Designing a minibinder for an Anaerobacillus sulfurtransferase

The target is a sulfurtransferase from Anaerobacillus, or possibly one domain of it, with this sequence: MNIILISTLILCLFYLYQRYFPIWYVPNMDGVNVNSGNHIVYLDVRDYQDASHNPVQGAFNLPYAYLKRHHDQISSCQVVVVASDPVLKNLSIRFLKGHGFKVVGYQLIK

The site combines a largely hydrophobic N-terminal helix with a more polar surface of tyrosines and charged residues. The binder has 81 residues, forming two helices joined by a loop, and starts as: SEIIEFLRRLLAIFERERRIVIAIIERAIRRGLEARRRGINGPIAQEEPAAAPYMDEYYILSTIIRLLRRLLAEAEAEAAA

Every structure here is a computed model of target and binder together, and every outcome is a prediction rather than a measurement. Each variant is made from the running best and compared with it, and its mutations carry forward only if it takes that place.

1. What happens if we change the binder's glutamate 17 to valine, when the glutamate forms a salt bridge with target Arg19 and a hydrogen bond with Tyr20? The modelled interface deteriorates, and no reliable pose emerges. Valine can make neither polar interaction, which probably explains the loss.

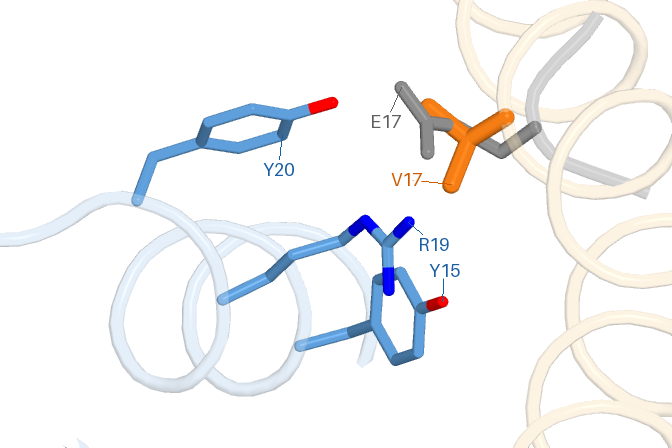
Glutamate 17 to valine, overlaid on the earlier pose, with the old side chain gray, the new one orange, and target Tyr15, Arg19 and Tyr20 blue. Throughout, dashed lines are the polar contacts of just the one model drawn; the discussion ignores those that don't recur across predictions.

2. What about asparagine 41 to glycine with glutamate 57 to glutamine? The asparagine grazes target Tyr48, and the glutamate pairs with Arg19. The modelled interface improves greatly, making this the running best. Binder Gln57 hydrogen-bonds to target Arg19 and lies against Tyr15. A neutral amide may suit this partly hydrophobic spot, or glycine may relax the loop, but neither mutation is tested alone.

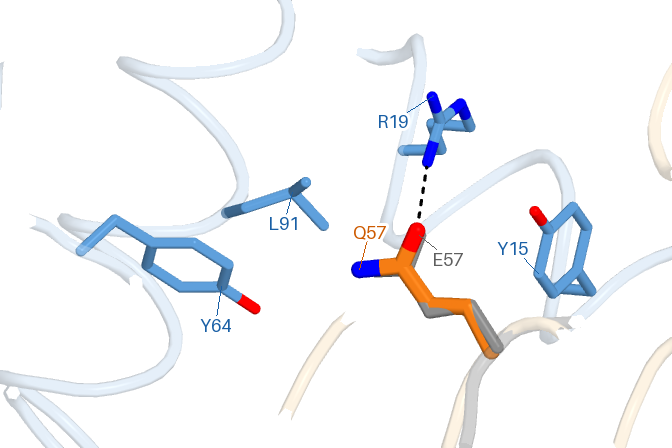
Glutamate 57 to glutamine, with target Tyr15, Arg19, Tyr64 and Leu91.

3. How do leucine 10 to valine, phenylalanine 14 to serine and glutamate 17 to lysine fare together? On the target, the leucine meets Cys12, the phenylalanine covers Cys12, Tyr15 and Leu16, and the glutamate engages Arg19 and Tyr20. The modelled interface deteriorates sharply, leaving the binder's placement uncertain. Lost hydrophobic bulk and a positive charge near target Arg19 could both contribute.

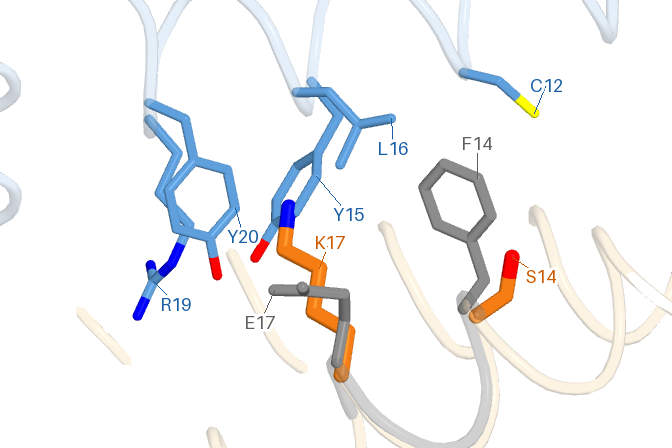
Glutamate 17 to lysine and phenylalanine 14 to serine, overlaid on the earlier pose, with target Cys12, Tyr15, Leu16, Arg19 and Tyr20.

4. In the binder's loop, Ile40 rests on target Tyr48. What follows from isoleucine 40 to tyrosine? A large deterioration of the modelled interface. The tyrosine lies against target Gln49, while other binder residues lose contacts with target Asp47, Tyr64 and Tyr66, suggesting that the larger ring shifts the binder.

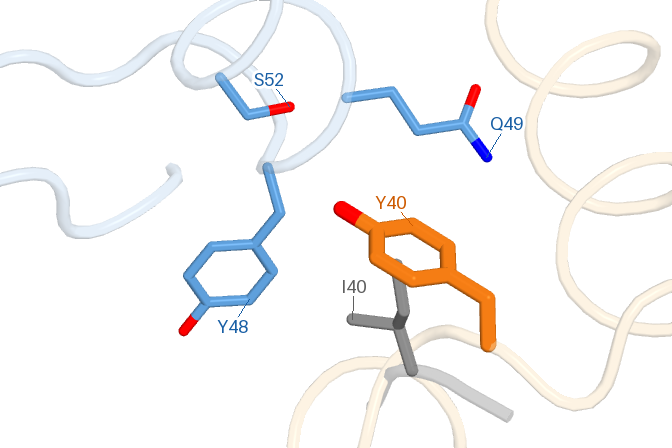
Isoleucine 40 to tyrosine, with the old binder overlaid on the new pose, beside target Tyr48, Gln49 and Ser52.

5. What if we combine valine 21 to asparagine, leucine 61 to phenylalanine and leucine 68 to tyrosine? The valine skims target Tyr15 and Arg19, and the leucines contact Tyr15 and Thr8 respectively. The modelled interface deteriorates severely, with no dependable pose. The rings may crowd the target helix, or asparagine may weaken the binder's own helix.

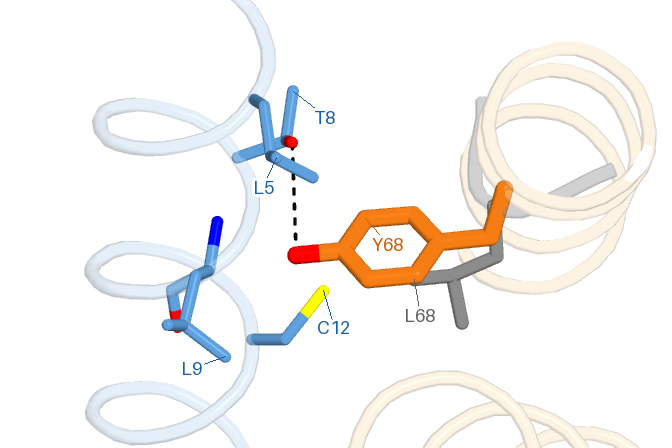
Leucine 68 to tyrosine, with target Leu5, Thr8, Leu9 and Cys12.

6. Early in the binder's second helix, Ala52 has no consistent target contact. Does alanine 52 to aspartate matter? It does: the modelled interface improves, and this becomes the running best. The aspartate meets target Lys68 and forms a salt bridge with Arg69, so it likely helps by complementing this positive patch.

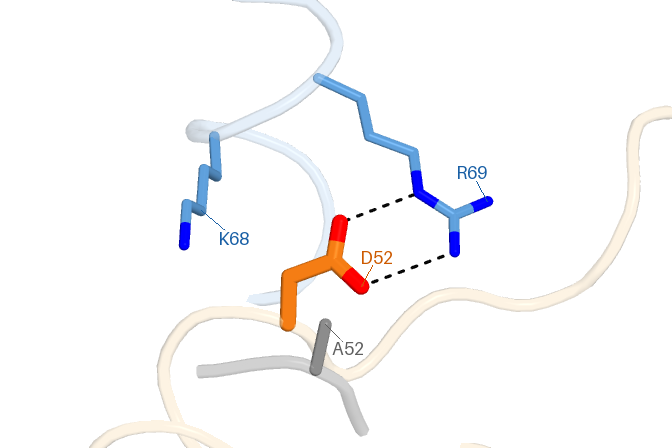
Alanine 52 to aspartate, with target Lys68 and Arg69.

7. What does glycine 32 to glutamate do, at a first-helix position that hardly reaches target Tyr66? The modelled interface stays about the same. The glutamate lies against that tyrosine and hydrogen-bonds to it, but contacts lost with target Gln49, Leu62 and Ala65 may offset the gain.

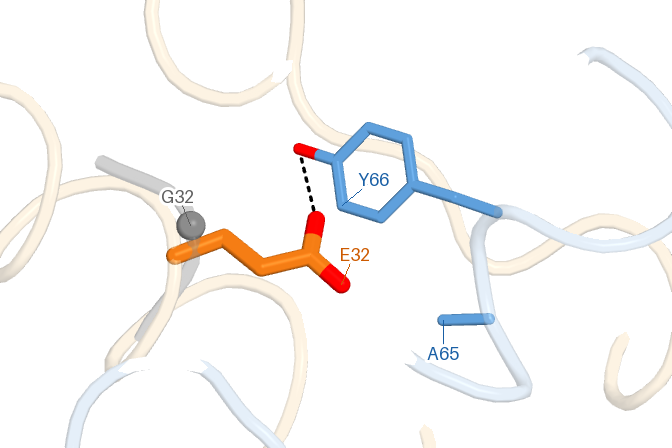
Glycine 32 to glutamate, with target Ala65 and Tyr66.

8. And glutamate 47 to asparagine with isoleucine 64 to valine? The loop glutamate hydrogen-bonds to target His70, while the isoleucine sits against Leu11, Cys12 and Tyr15. Here the modelled interface deteriorates. The asparagine finds no steady partner and the valine only brushes target Leu11 and Cys12, so shorter reach at either position may be responsible.

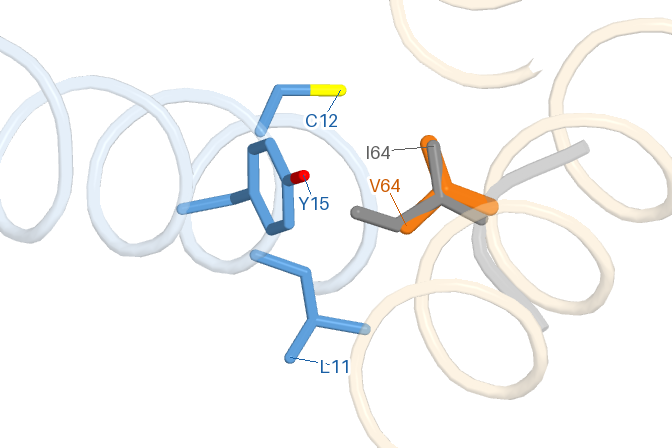
Isoleucine 64 to valine, with target Leu11, Cys12 and Tyr15.

9. The binder's loop residue Ile44 touches target Leu62, His70 and Gln73. What comes of isoleucine 44 to valine? The modelled interface holds roughly level. Valine settles against target Tyr66 and His70, apparently an adequate substitute.

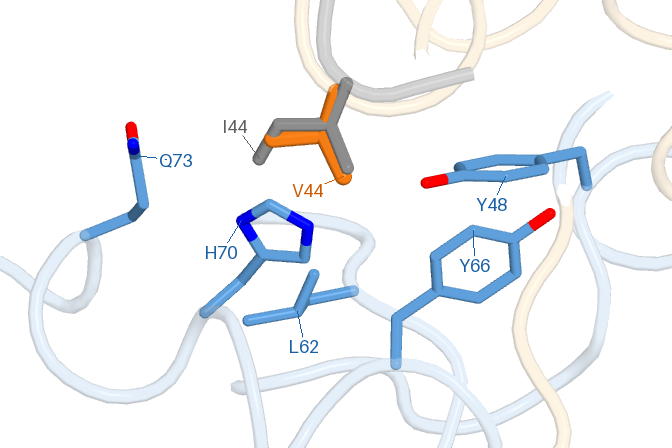
Isoleucine 44 to valine, with target Tyr48, Leu62, Tyr66, His70 and Gln73.

10. How about leucine 68 to valine, where the binder's second helix leans on target Thr8? The modelled interface fares much as before. Valine scarcely reaches the threonine, suggesting that this contact contributes little.

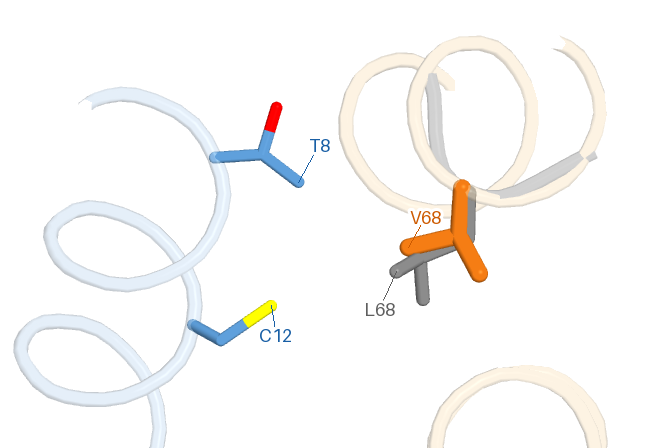
Leucine 68 to valine, with target Thr8 and Cys12.

11. Binder Tyr54 lies against target Tyr64 and Ala65. What should we expect from tyrosine 54 to histidine? The modelled interface deteriorates greatly. Histidine retains only target Tyr64, and binder Ala50 loses target Arg69. The smaller, more polar ring may fill the space poorly, though these contacts hardly explain so large an effect.

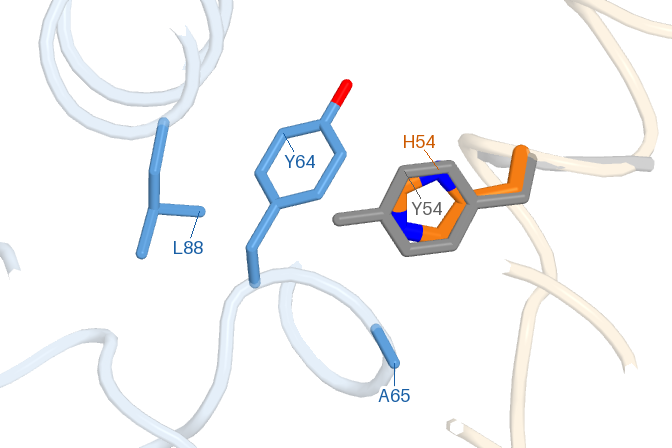
Tyrosine 54 to histidine, with target Tyr64, Ala65 and Leu88.

12. What of arginine 31 to threonine with threonine 63 to phenylalanine? The arginine forms salt bridges with target Asp47 and Asp50 and contacts Gln49, while the original threonine grazes Leu11. The modelled interface is essentially unchanged. Binder Thr31 keeps target Gln49, the phenylalanine meets target Leu11, and binder Arg27 pairs with target Asp50, perhaps compensating for the lost bridges.

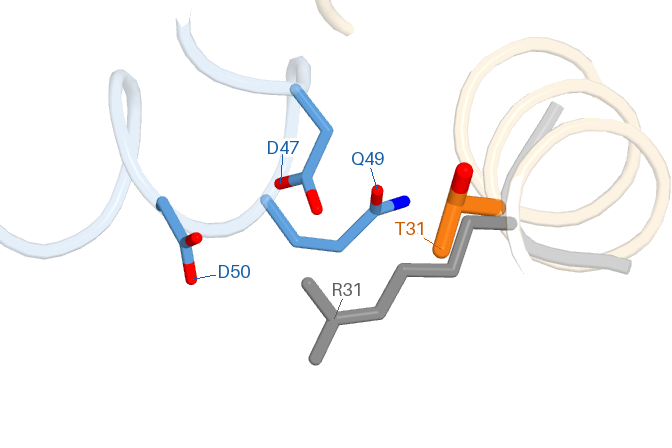
Arginine 31 to threonine, with target Asp47, Gln49 and Asp50.

13. Binder Leu61 contacts target Tyr15 from the second helix. Does leucine 61 to valine make a difference? Hardly any to the modelled interface. Valine still reaches the ring, so a smaller aliphatic group seems sufficient.

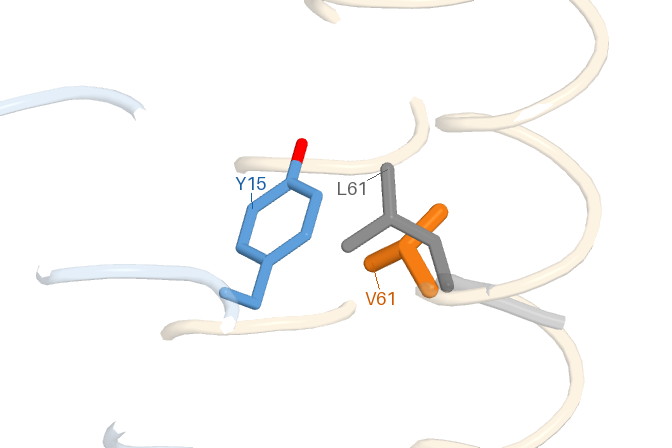
Leucine 61 to valine, with target Tyr15.

14. What if glutamate 48 to proline and aspartate 52 to glutamate accompany leucine 61 to valine? On the target, the original glutamate skims Tyr66 and Arg69, the aspartate engages Lys68 and Arg69, and the leucine touches Tyr15. The modelled interface comes out about even. The proline's backbone hydrogen-bonds to target Arg69, while the other replacements keep their partners, probably because their chemistry is conserved.

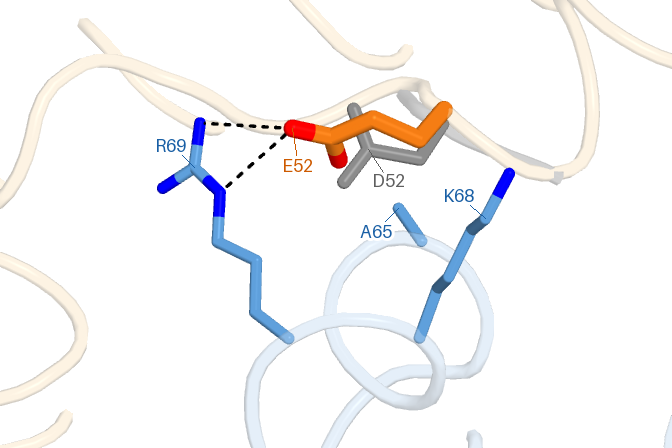
Aspartate 52 to glutamate, with target Ala65, Lys68 and Arg69.

15. Where do arginine 31 to aspartate and alanine 50 to histidine take us? The arginine engages target Asp47, Gln49 and Asp50, and the loop alanine touches Tyr66 and Arg69. The modelled interface remains comparable. Histidine keeps the alanine's partners, while binder Asp31 hydrogen-bonds to the backbone of target Tyr48 and Gln49, possibly balancing lost salt bridges and repulsion from Asp47.

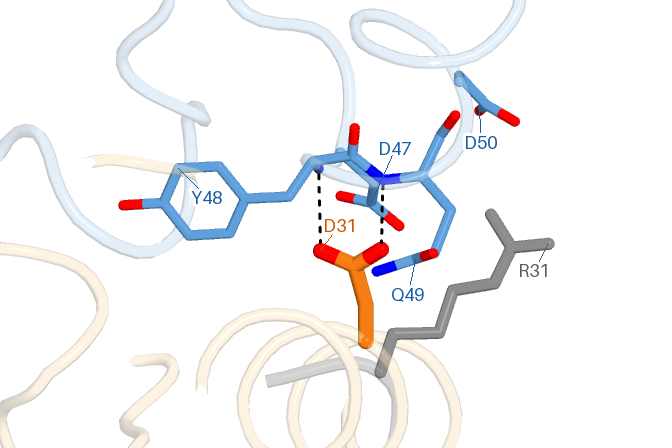
Arginine 31 to aspartate, with target Asp47, Tyr48, Gln49 and Asp50.

16. What results from phenylalanine 6 to tyrosine, valine 21 to lysine and alanine 51 to leucine? The phenylalanine rests on target Leu9, the valine brushes Tyr15 and Arg19, and the alanine grazes Ala65. The modelled interface deteriorates steeply, and the binder cannot be placed reliably. Lysine near target Arg19 is one plausible cause, but the mutations cannot be separated.

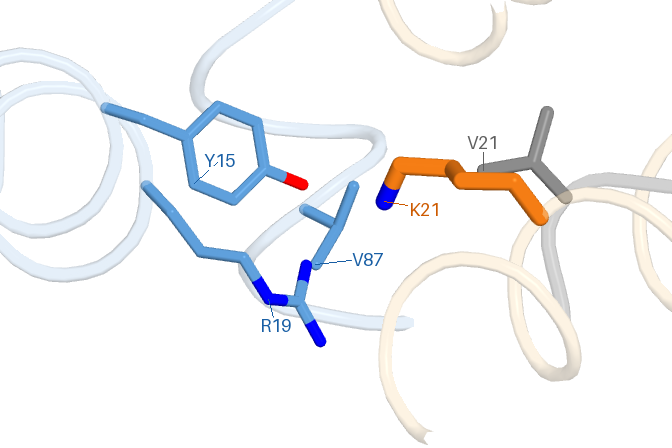
Valine 21 to lysine, with target Tyr15, Arg19 and Val87.

17. Binder Asp52 touches target Lys68 and pairs with Arg69. How does aspartate 52 to valine fare? The modelled interface deteriorates. Valine, like alanine before it, makes no lasting target contact, whereas both acidic residues form the salt bridge, so charge appears to matter here.

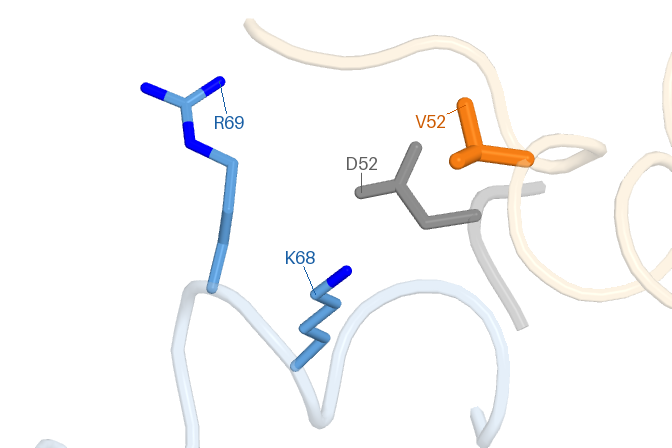
Aspartate 52 to valine, with target Lys68 and Arg69.

18. What happens with isoleucine 24 to glutamate, arginine 31 to aspartate and isoleucine 60 to phenylalanine? The first isoleucine just reaches target Arg19, the arginine engages Asp47, Gln49 and Asp50, and the second isoleucine skims Leu11 and Tyr15. The modelled interface improves, giving a new running best. The glutamate forms a salt bridge with target Arg19, the aspartate hydrogen-bonds to Tyr48 and Gln49, and the phenylalanine covers Leu11, Phe14 and Tyr15. Since the aspartate also appears in the neutral variant 15, the other mutations may supply the gain, though none is isolated.

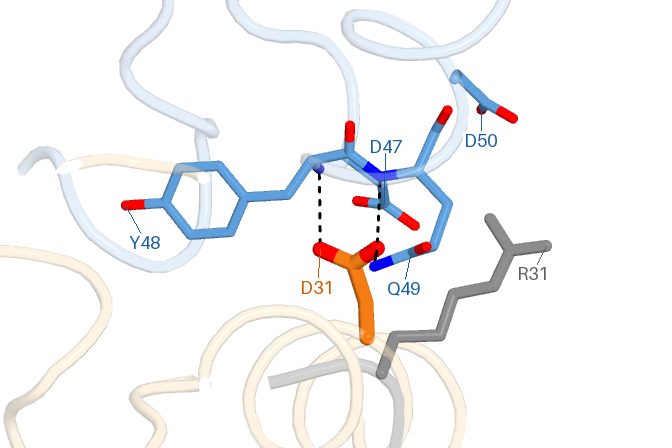
Arginine 31 to aspartate, beside target Asp47, Tyr48, Gln49 and Asp50.

19. Binder Leu67 sits against target Thr8. What does leucine 67 to lysine bring? No appreciable change in the modelled interface. Lysine contacts target Thr8 and Leu11, its hydrocarbon stem presumably standing in for leucine.

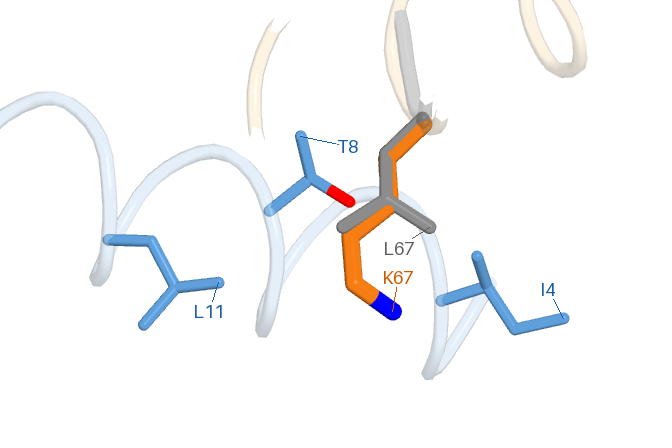
Leucine 67 to lysine, with target Ile4, Thr8 and Leu11.

The overall best is variant 18, whose modelled interface is confidently predicted and greatly improved over the start. It carries Glu24, Asp31, Gly41, Asp52, Gln57 and Phe60, and reads: SEIIEFLRRLLAIFERERRIVIAEIERAIRDGLEARRRGIGGPIAQEEPAADPYMDQYYFLSTIIRLLRRLLAEAEAEAAA

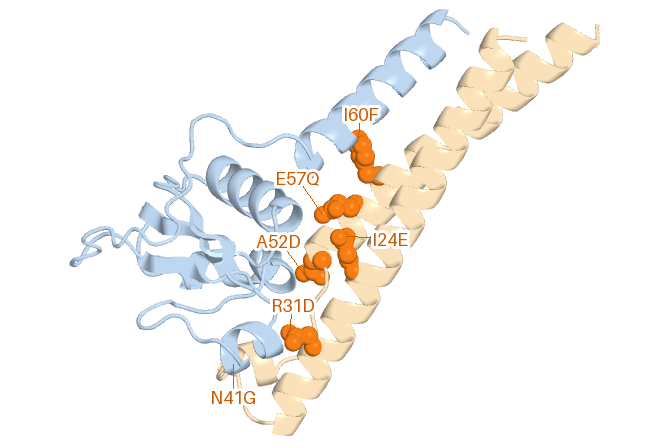
The final complex, with the target pale blue, the binder pale orange, and side chains that differ from the start as orange spheres.

So what does this target want? Along its N-terminal helix, the predictions favor a hydrophobic binder face built from Phe6, Leu10, Phe14, Phe60, Ile64 and Leu71. Around target Arg19, they favor acidic or amide partners, supplied by binder Glu17, Glu24 and Gln57, although only Glu17 is tested alone.

On the polar surface, they favor an acid at binder position 52 facing target Lys68 and Arg69, tyrosine at 54 against target Tyr64, and isoleucine at 40 against target Tyr48. Binder position 31 accepts several side chains, all keeping a backbone hydrogen bond to target Gln49. Binder positions 44, 61 and 68 tolerate valine, and 67 tolerates lysine.

The predictions argue against removing the binder's acids at 17 or 52, and against tyrosine at 40 or histidine at 54. More tentatively, because the mutations come in groups, they disfavor shrinking binder residues 10, 14 or 64, adding rings at 61 and 68, and placing lysine near target Arg19.